# Reading the interface of a minibinder for lipoate–protein ligase

The starting design is a helical minibinder of 76 residues. It sets helices 2 and 3, along with the loop before helix 2, against a surface made largely of strands on a lipoate–protein ligase from Halobacteria.

Target sequence: MHDSATLKVPNGKLLEVEVTYDERVTDVRVTGDFFLDPPESHAALETALEGHPTDVSRATLVEAIQGVDATLIGFDAGHLADATLEAIQ

Starting design: GVDMRLLKRIYNILSKSERGLSSVEAFLSVLKDLRKIMSAERAADLVVRNYAGPFKTKEAAEEIRRLLLEVLKQIQ

Folding the sequences together gives this model.
Amino acid sequence: MHDSATLKVPNGKLLEVEVTYDERVTDVRVTGDFFLDPPESHAALETALEGHPTDVSRATLVEAIQGVDATLIGFDAGHLADATLEAIQ
Amino acid sequence: GVDMRLLKRIYNILSKSERGLSSVEAFLSVLKDLRKIMSAERAADLVVRNYAGPFKTKEAAEEIRRLLLEVLKQIQ
Repeated sequence: MHDSATLKVPNGKLLEVEVTYDERVTDVRVTGDFFLDPPESHAALETALEGHPTDVSRATLVEAIQGVDATLIGFDAGHLADATLEAIQ
Repeated sequence: GVDMRLLKRIYNILSKSERGLSSVEAFLSVLKDLRKIMSAERAADLVVRNYAGPFKTKEAAEEIRRLLLEVLKQIQ
């Protein structure tokens, strides 16, 4: 399965998540109106969302995102978790 | 206030990135978020590093950094 979701973040910003999954999330791509510090953390952020079962909880995703050693500018862990869950139909 | 013509010029250059900025207004919003936590100089460096994919040379990246710095100084 390959699906996506776009979430509206406050003040007109968009956050888009594309997922590839079967019983588990195998590939995640995150795009949108944001910066990451450091920018190299982008791949680690996407990897943190991979490998979960498709029935993963919001709390588990938030914990995984918060475990990435990065500052998120333009969205927070809750926004990304919500967008990821929406993309996993 | 922010020089919107300069901002739009920067936006057009950066929106060639695969990560894509959705609008000039969204770009300004995320720049304001960034300025809440770092200096204009550091912010300009970070933006170039986040969106450096289309730049072929150090000179091209430095020119965009200078334009970004000008806009970022206009944000508190």

Residues belong to the binder unless marked as the target's. F27, V30, L31, L34, V47, N50 and Y51 gather around target F35, while R19 and S22 hydrogen-bond to the adjoining strand. Salt bridges join D33 to target K13, R42 to target D37, and R49 to target E40.

All structures and outcomes here are computed, and none has been confirmed by experiment. Each trial is compared with the working design, the best so far.

## Trial 1: S22A + A26V

The modeled complex suggests that S22A + A26V greatly loosens binding. Loop residue S22 rests on target L14 and hydrogen-bonds to target D33, while A26 in helix 2 lies against target K13 and D33. Alanine lacks serine's hydroxyl, and valine adds branched bulk. Either could disturb the fit, but the variant has no reliable pose to inspect.

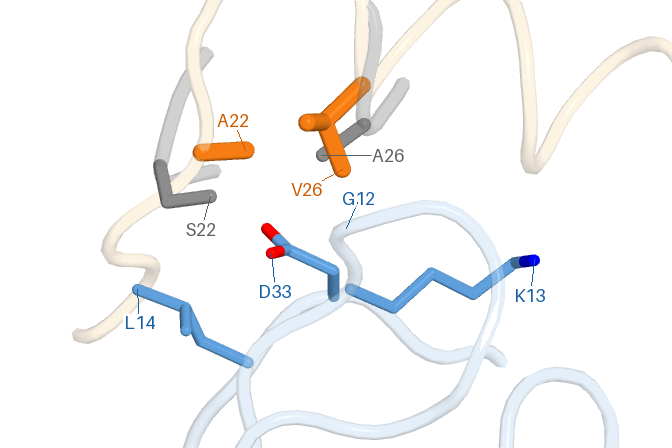
S22A + A26V near target K13, L14 and D33, with old side chains gray, new ones orange and target residues blue. Dashes in these pictures mark polar contacts in a single prediction; the text follows the consensus of the predictions, so the two can differ.

## Trial 2: S22R + A26N + S29N + V47Y

S22R + A26N + S29N + V47Y renders the binder far less sticky in the prediction. Every replacement is larger, including at S29, which hydrogen-bonds to target N11 and K13, and V47, which touches target F35. Crowding is plausible, though the placement is too uncertain to say where.

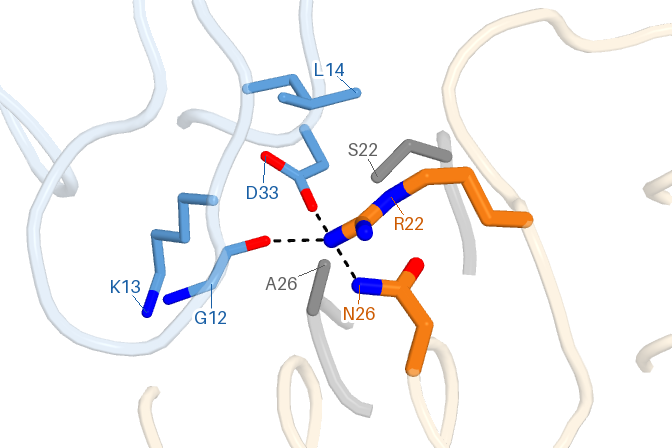
S22R and A26N beside target G12, K13, L14 and D33.

## Trial 3: S22R + L31P + D33N + L34F

What S22R + L31P + D33N + L34F does is sharply reduce predicted binding. D33N removes the charge that pairs with target K13. Proline may distort helix 2 where L31 meets target F35, and phenylalanine needs more room than L34 against target F35 and I73. No dependable pose emerges to separate these possibilities from the effect of S22R.

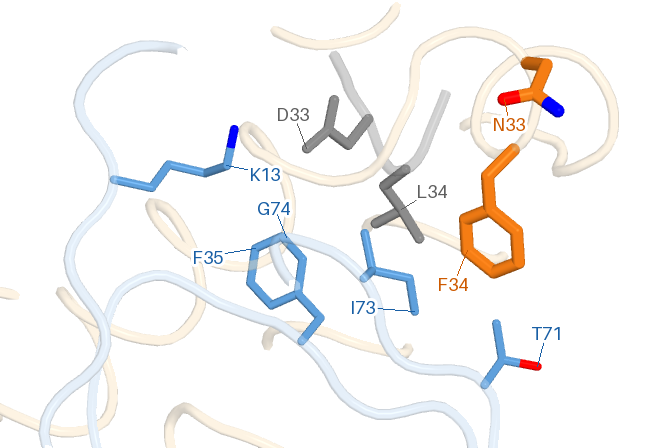
L34F and D33N laid onto the earlier design's pose, near target K13, F35 and I73.

## Trial 4: L34K + L46Y + R49H + Y51V

With L34K + L46Y + R49H + Y51V, the binder is expected to bind far less tightly, and its position becomes uncertain. Lysine brings charge to the nonpolar patch at target F35 and I73. In helix 3, tyrosine adds bulk by target D37 and P39, histidine is a poor substitute for arginine opposite target E40, and valine cannot make Y51's hydrogen bond to the target F34 backbone. Any of these could contribute.

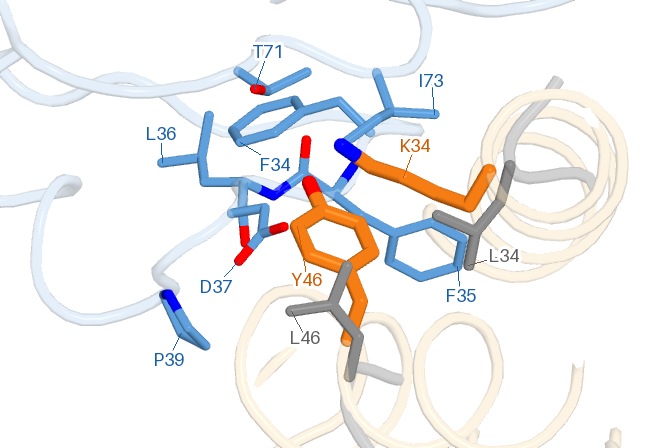
L46Y and L34K laid onto the earlier design's pose, near target F35, D37, P39 and I73.

## Trial 5: S22K + A26T

The predicted interaction between the target and the S22K + A26T variant suffers badly, leaving no trustworthy pose. Lysine might seem a natural partner for target D33, but it is much longer than serine, and threonine branches where alanine is compact. This site may need both small size and serine's particular hydrogen bonding.

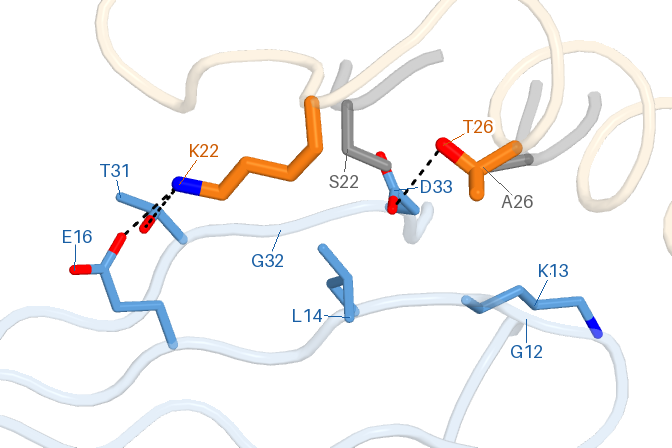
S22K + A26T among target K13, L14, G32 and D33.

## Trial 6: R9K + I64M

R9K + I64M is classed as affinity-enhancing in the prediction and becomes the working design. These positions, in helices 1 and 4, make no lasting contact with the target before or after. Elsewhere, R19 gains a backbone-to-backbone hydrogen bond with target G32, and V30 now also touches target K13 and D33. The benefit is presumably indirect, and the contacts do not show how the edits produce it.

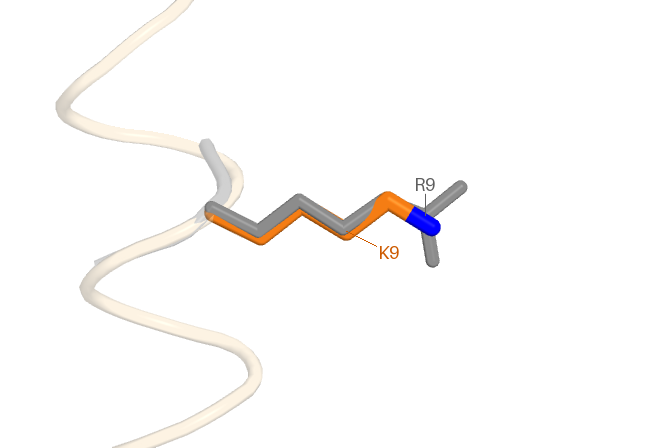
R9K, with no target residue close enough to be drawn.

## Trial 7: E18D + V30G

The modeled complex suggests that E18D + V30G leaves binding about the same, so the working design stays. Position 18 only brushes target T31 either way. Glycine gives up V30's broad packing across target K13, D33, F34, F35 and I73, and R19, S29 and L31 also lose contacts. In exchange, A26 meets target K13 and Y51 hydrogen-bonds to the target G32 backbone, which may compensate. A well-connected residue is not necessarily indispensable.

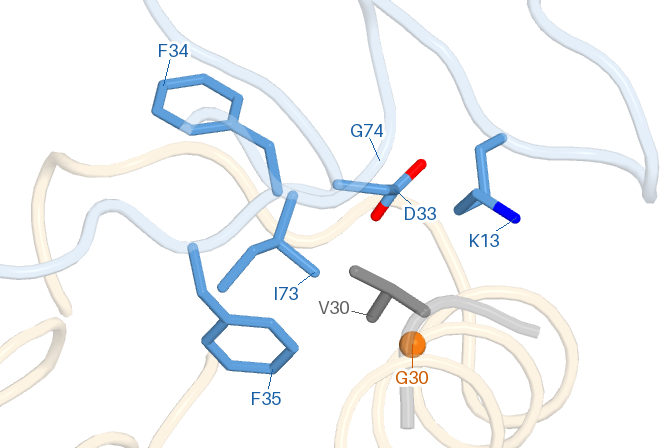
V30G facing target K13, D33, F34, F35 and I73.

## Trial 8: R19F + S29Q

R19F + S29Q makes the modeled binder less sticky toward the target. R19 hydrogen-bonds to the backbone of target G32 and F34 and lies against target F34 and H42, whereas phenylalanine holds no stable contact. Glutamine at 29 touches target N11 and K13 but loses serine's hydrogen bonds. The lost polar contacts are a likely cause.

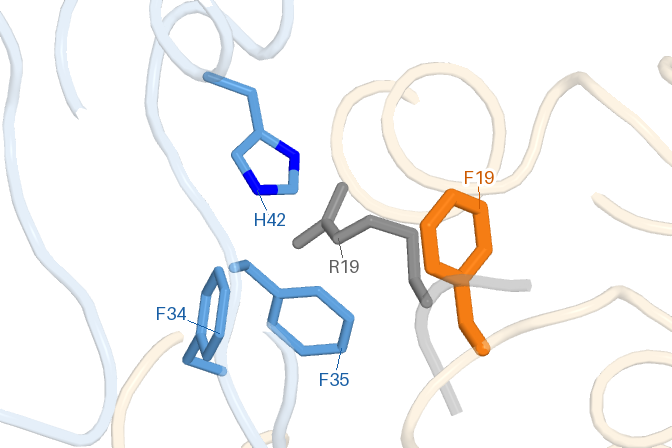
R19F near target F34, F35 and H42.

## Trial 9: S22I + L46Q

S22I + L46Q cuts predicted binding steeply, with no credible pose remaining. Isoleucine offers no side-chain hydrogen bond to target D33, and glutamine puts a polar group where L46 rests on target D37 and P39. Suspicion again falls on position 22, although it has never been changed alone.

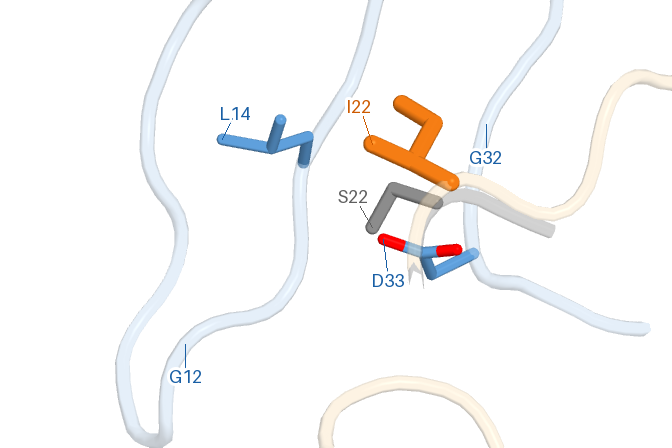
S22I beside target G12, L14, G32 and D33.

## Trial 10: F27Y + N50Y

With F27Y + N50Y, binding is expected to be much weaker, and the docking is unresolved. Both original residues touch target F35, and N50 also meets target P39 and hydrogen-bonds to the target L36 backbone. An added hydroxyl at 27 may suit nonpolar surroundings poorly, while a ring at 50 probably cannot reproduce the compact amide's bond.

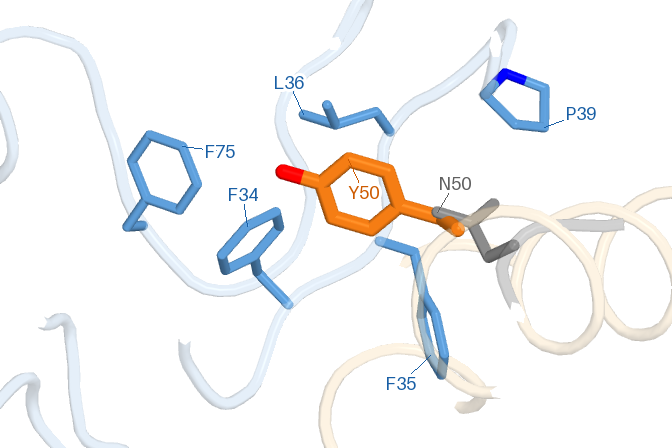
N50Y laid onto the earlier design's pose, near target F35, L36 and P39.

## Trial 11: R19Q + A26R + R42W + N50H

The modeled interaction suffers heavily with R19Q + A26R + R42W + N50H. The edits alter the backbone-binding residues at 19 and 50, put a long side chain at 26 against target D33, and remove the positive charge near target D37, which R42 only grazes in this working design. Without a reliable pose, the loss cannot be apportioned.

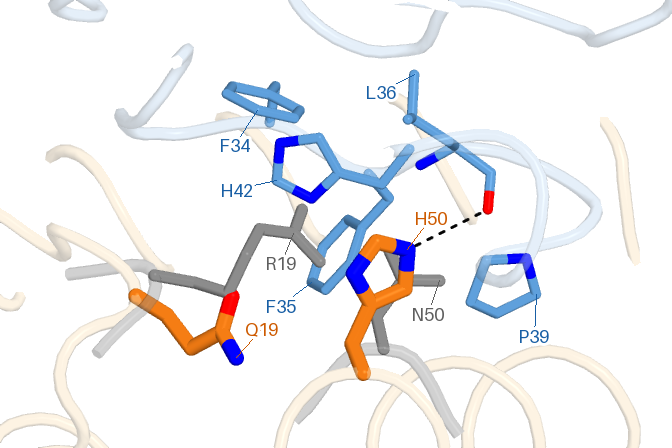
R19Q and N50H near target F34, L36, P39 and H42.

## Trial 12: R19F + I37H

R19F + I37H is predicted to be strongly affinity-reducing. Histidine at the end of helix 2 packs against target T71 and I73, which isoleucine only skims. However, F19 loses arginine's hydrogen bonds and scarcely reaches target G32 and H42, and V30 slips off target K13. Extra contact at the edge apparently cannot offset these losses, and may itself be unfavorable.

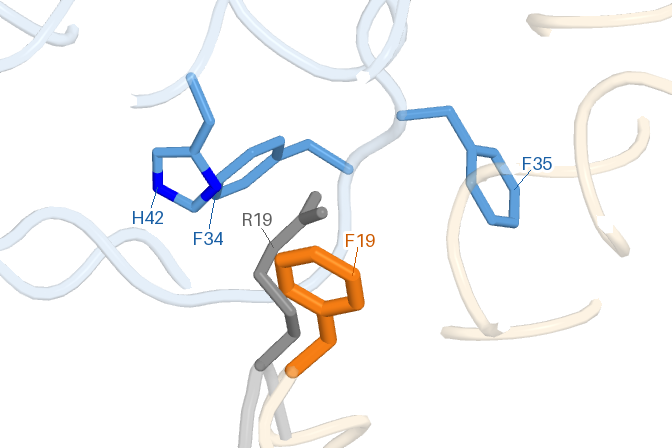
R19F next to target F34, F35 and H42.

## Trial 13: R19F + F27D

The modeled complex suggests that R19F + F27D loosens binding greatly. F19 leans on target T31 and H42 without hydrogen bonds, and aspartate at 27 loses hold of target F35, as expected of a short, charged group facing a nonpolar ring. L21 and A26 gain contacts, while S29 and V30 lose some. Compared with trial 8, the deeper loss hints that F27 matters, though position 29 also differs.

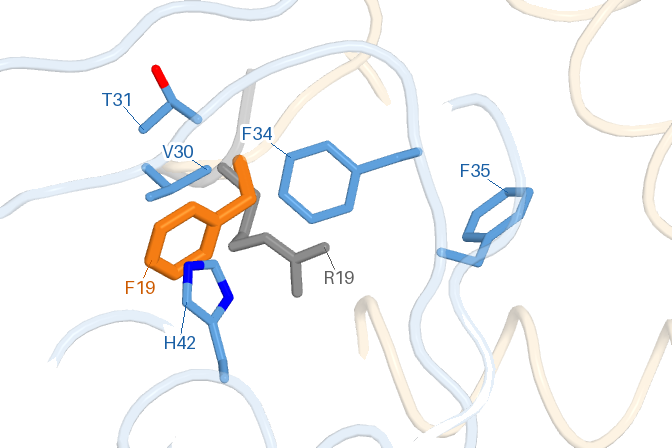
R19F with target T31, F34, F35 and H42.

## Trial 14: S15K + L34A

S15K + L34A renders the binder stickier in the prediction and is carried forward. Position 15 in helix 1 has no persistent target contact either way. Alanine at 34 keeps target F35 but lets go of target I73. A26 gains target K13 as V30 loses it, and Y51 hydrogen-bonds to the target G32 backbone. The smaller residue may let helix 2 settle differently, although S15K could contribute too.

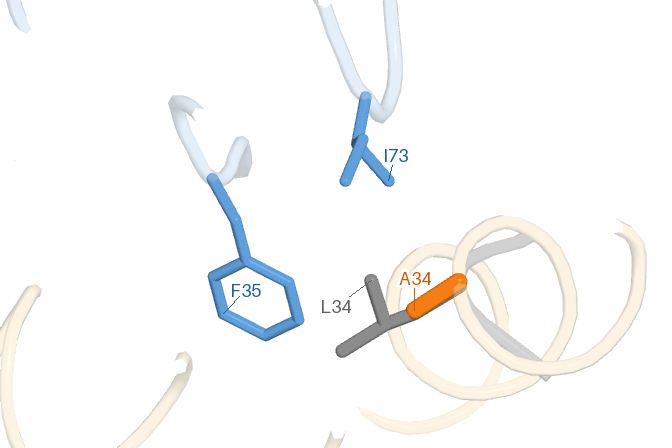
L34A facing target F35 and I73.

## Trial 15: E25G + L31F + M38S + R49H

E25G + L31F + M38S + R49H sharply reduces predicted binding and yields no convincing pose. E25 makes no regular target contact, but glycine may destabilize helix 2. Phenylalanine could crowd target F35, serine shortens a residue that brushes target D37 and I73, and histidine probably forfeits the salt bridge to target E40. The individual effects remain unknown.

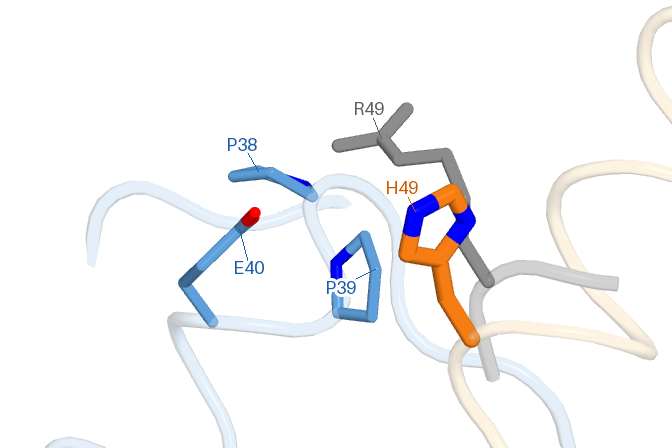
R49H beside target P38, P39 and E40.

## Trial 16: R19S + G20L

With R19S + G20L, the binder is expected to bind much less tightly. Leucine improves on glycine's faint contact with target G32, but serine keeps none of R19's contacts. V30 regains target K13, while A34 loses target F35 and Y51 its bond to target G32. Being polar is apparently not enough at 19; serine may be too short to anchor this loop.

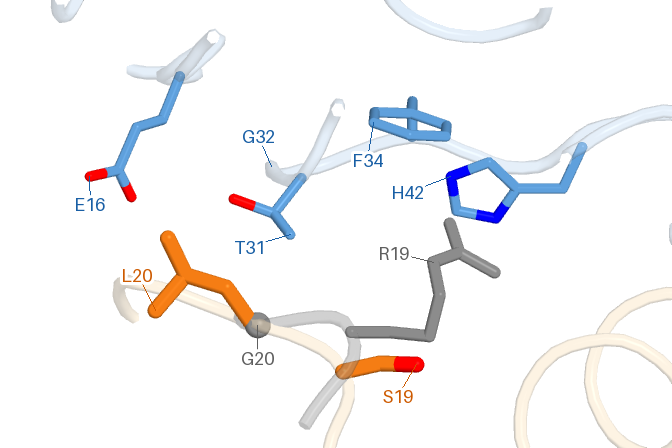
R19S + G20L near target T31, G32, F34 and H42.

## Trial 17: R19N + G20P + S29E + P54V

The predicted interaction benefits from R19N + G20P + S29E + P54V, which becomes the working design. Asparagine gives up target F34 and H42 but rests on target T31 and hydrogen-bonds to the target G32 backbone. Proline, like glycine, only grazes target G32, yet may stiffen the loop.

E29 trades serine's hydrogen bond to target K13 for packing on target N11 and K13. Its charge could complement the lysine, though no salt bridge appears. Position 54 stays off the interface. V30 regains target K13, while A34, L46 and Y51 each lose contact, so the gain is not simply more packing, and no single edit can be credited.

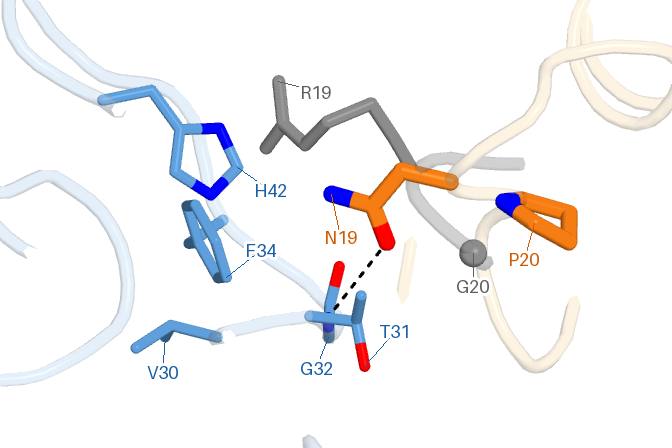
R19N and G20P alongside target T31, G32, F34 and H42.

## Trial 18: N19K + L21F + E29S + R42K

N19K + L21F + E29S + R42K is classed as reducing predicted affinity and is not kept. K42 preserves the salt bridge to target D37, S29 recovers its hydrogen bond to target K13, and F21 spreads over target D33, F34 and F35. However, K19 loses target T31 and G32, and L31 leaves target F35. Losing the loop's anchor may again outweigh added packing.

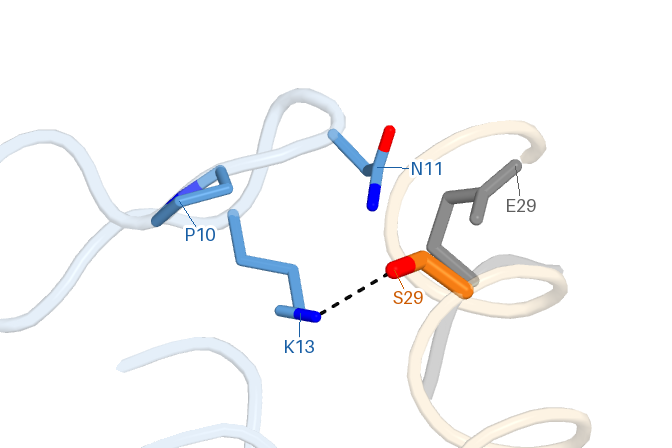
E29S near target P10, N11 and K13.

## What this target wants from a binder

The best design comes from trial 17 and carries R9K + S15K + R19N + G20P + S29E + L34A + P54V + I64M. It is predicted to bind far better than the starting design, with a confidently modeled interface.

Final design: GVDMRLLKKIYNILKKSENPLSSVEAFLEVLKDARKIMSAERAADLVVRNYAGVFKTKEAAEEMRRLLLEVLKQIQ

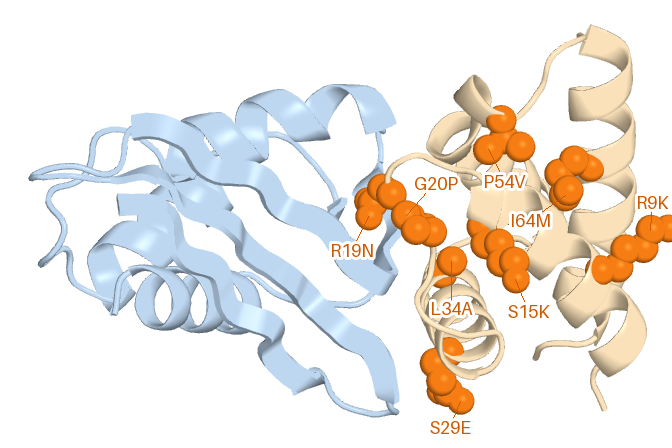
The whole final complex, with the target pale blue, the binder pale orange and side chains that differ from the start as orange spheres.

Because the edits came in groups, preferences at single positions are inferences. The predictions favor a nonpolar cradle for target F35, built from F27, L31, V47 and Y51. V30 adds broad packing but appears replaceable, and alanine serves at 34.

Along the target's strand, they favor a residue at 19 that hydrogen-bonds to the backbone, either arginine or asparagine followed by proline. They also favor small S22 and A26 against target D33, and the N50 amide at target L36. Around the rim, the best design places acidic E29 and D33 by target K13, and basic R42 and R49 by target D37 and E40.

The predictions argue against replacing S22, enlarging A26, putting rings at 19 or 50, and bringing charge or extra bulk into the cradle around target F35. They favor keeping the backbone hydrogen bonds over adding packing at their expense.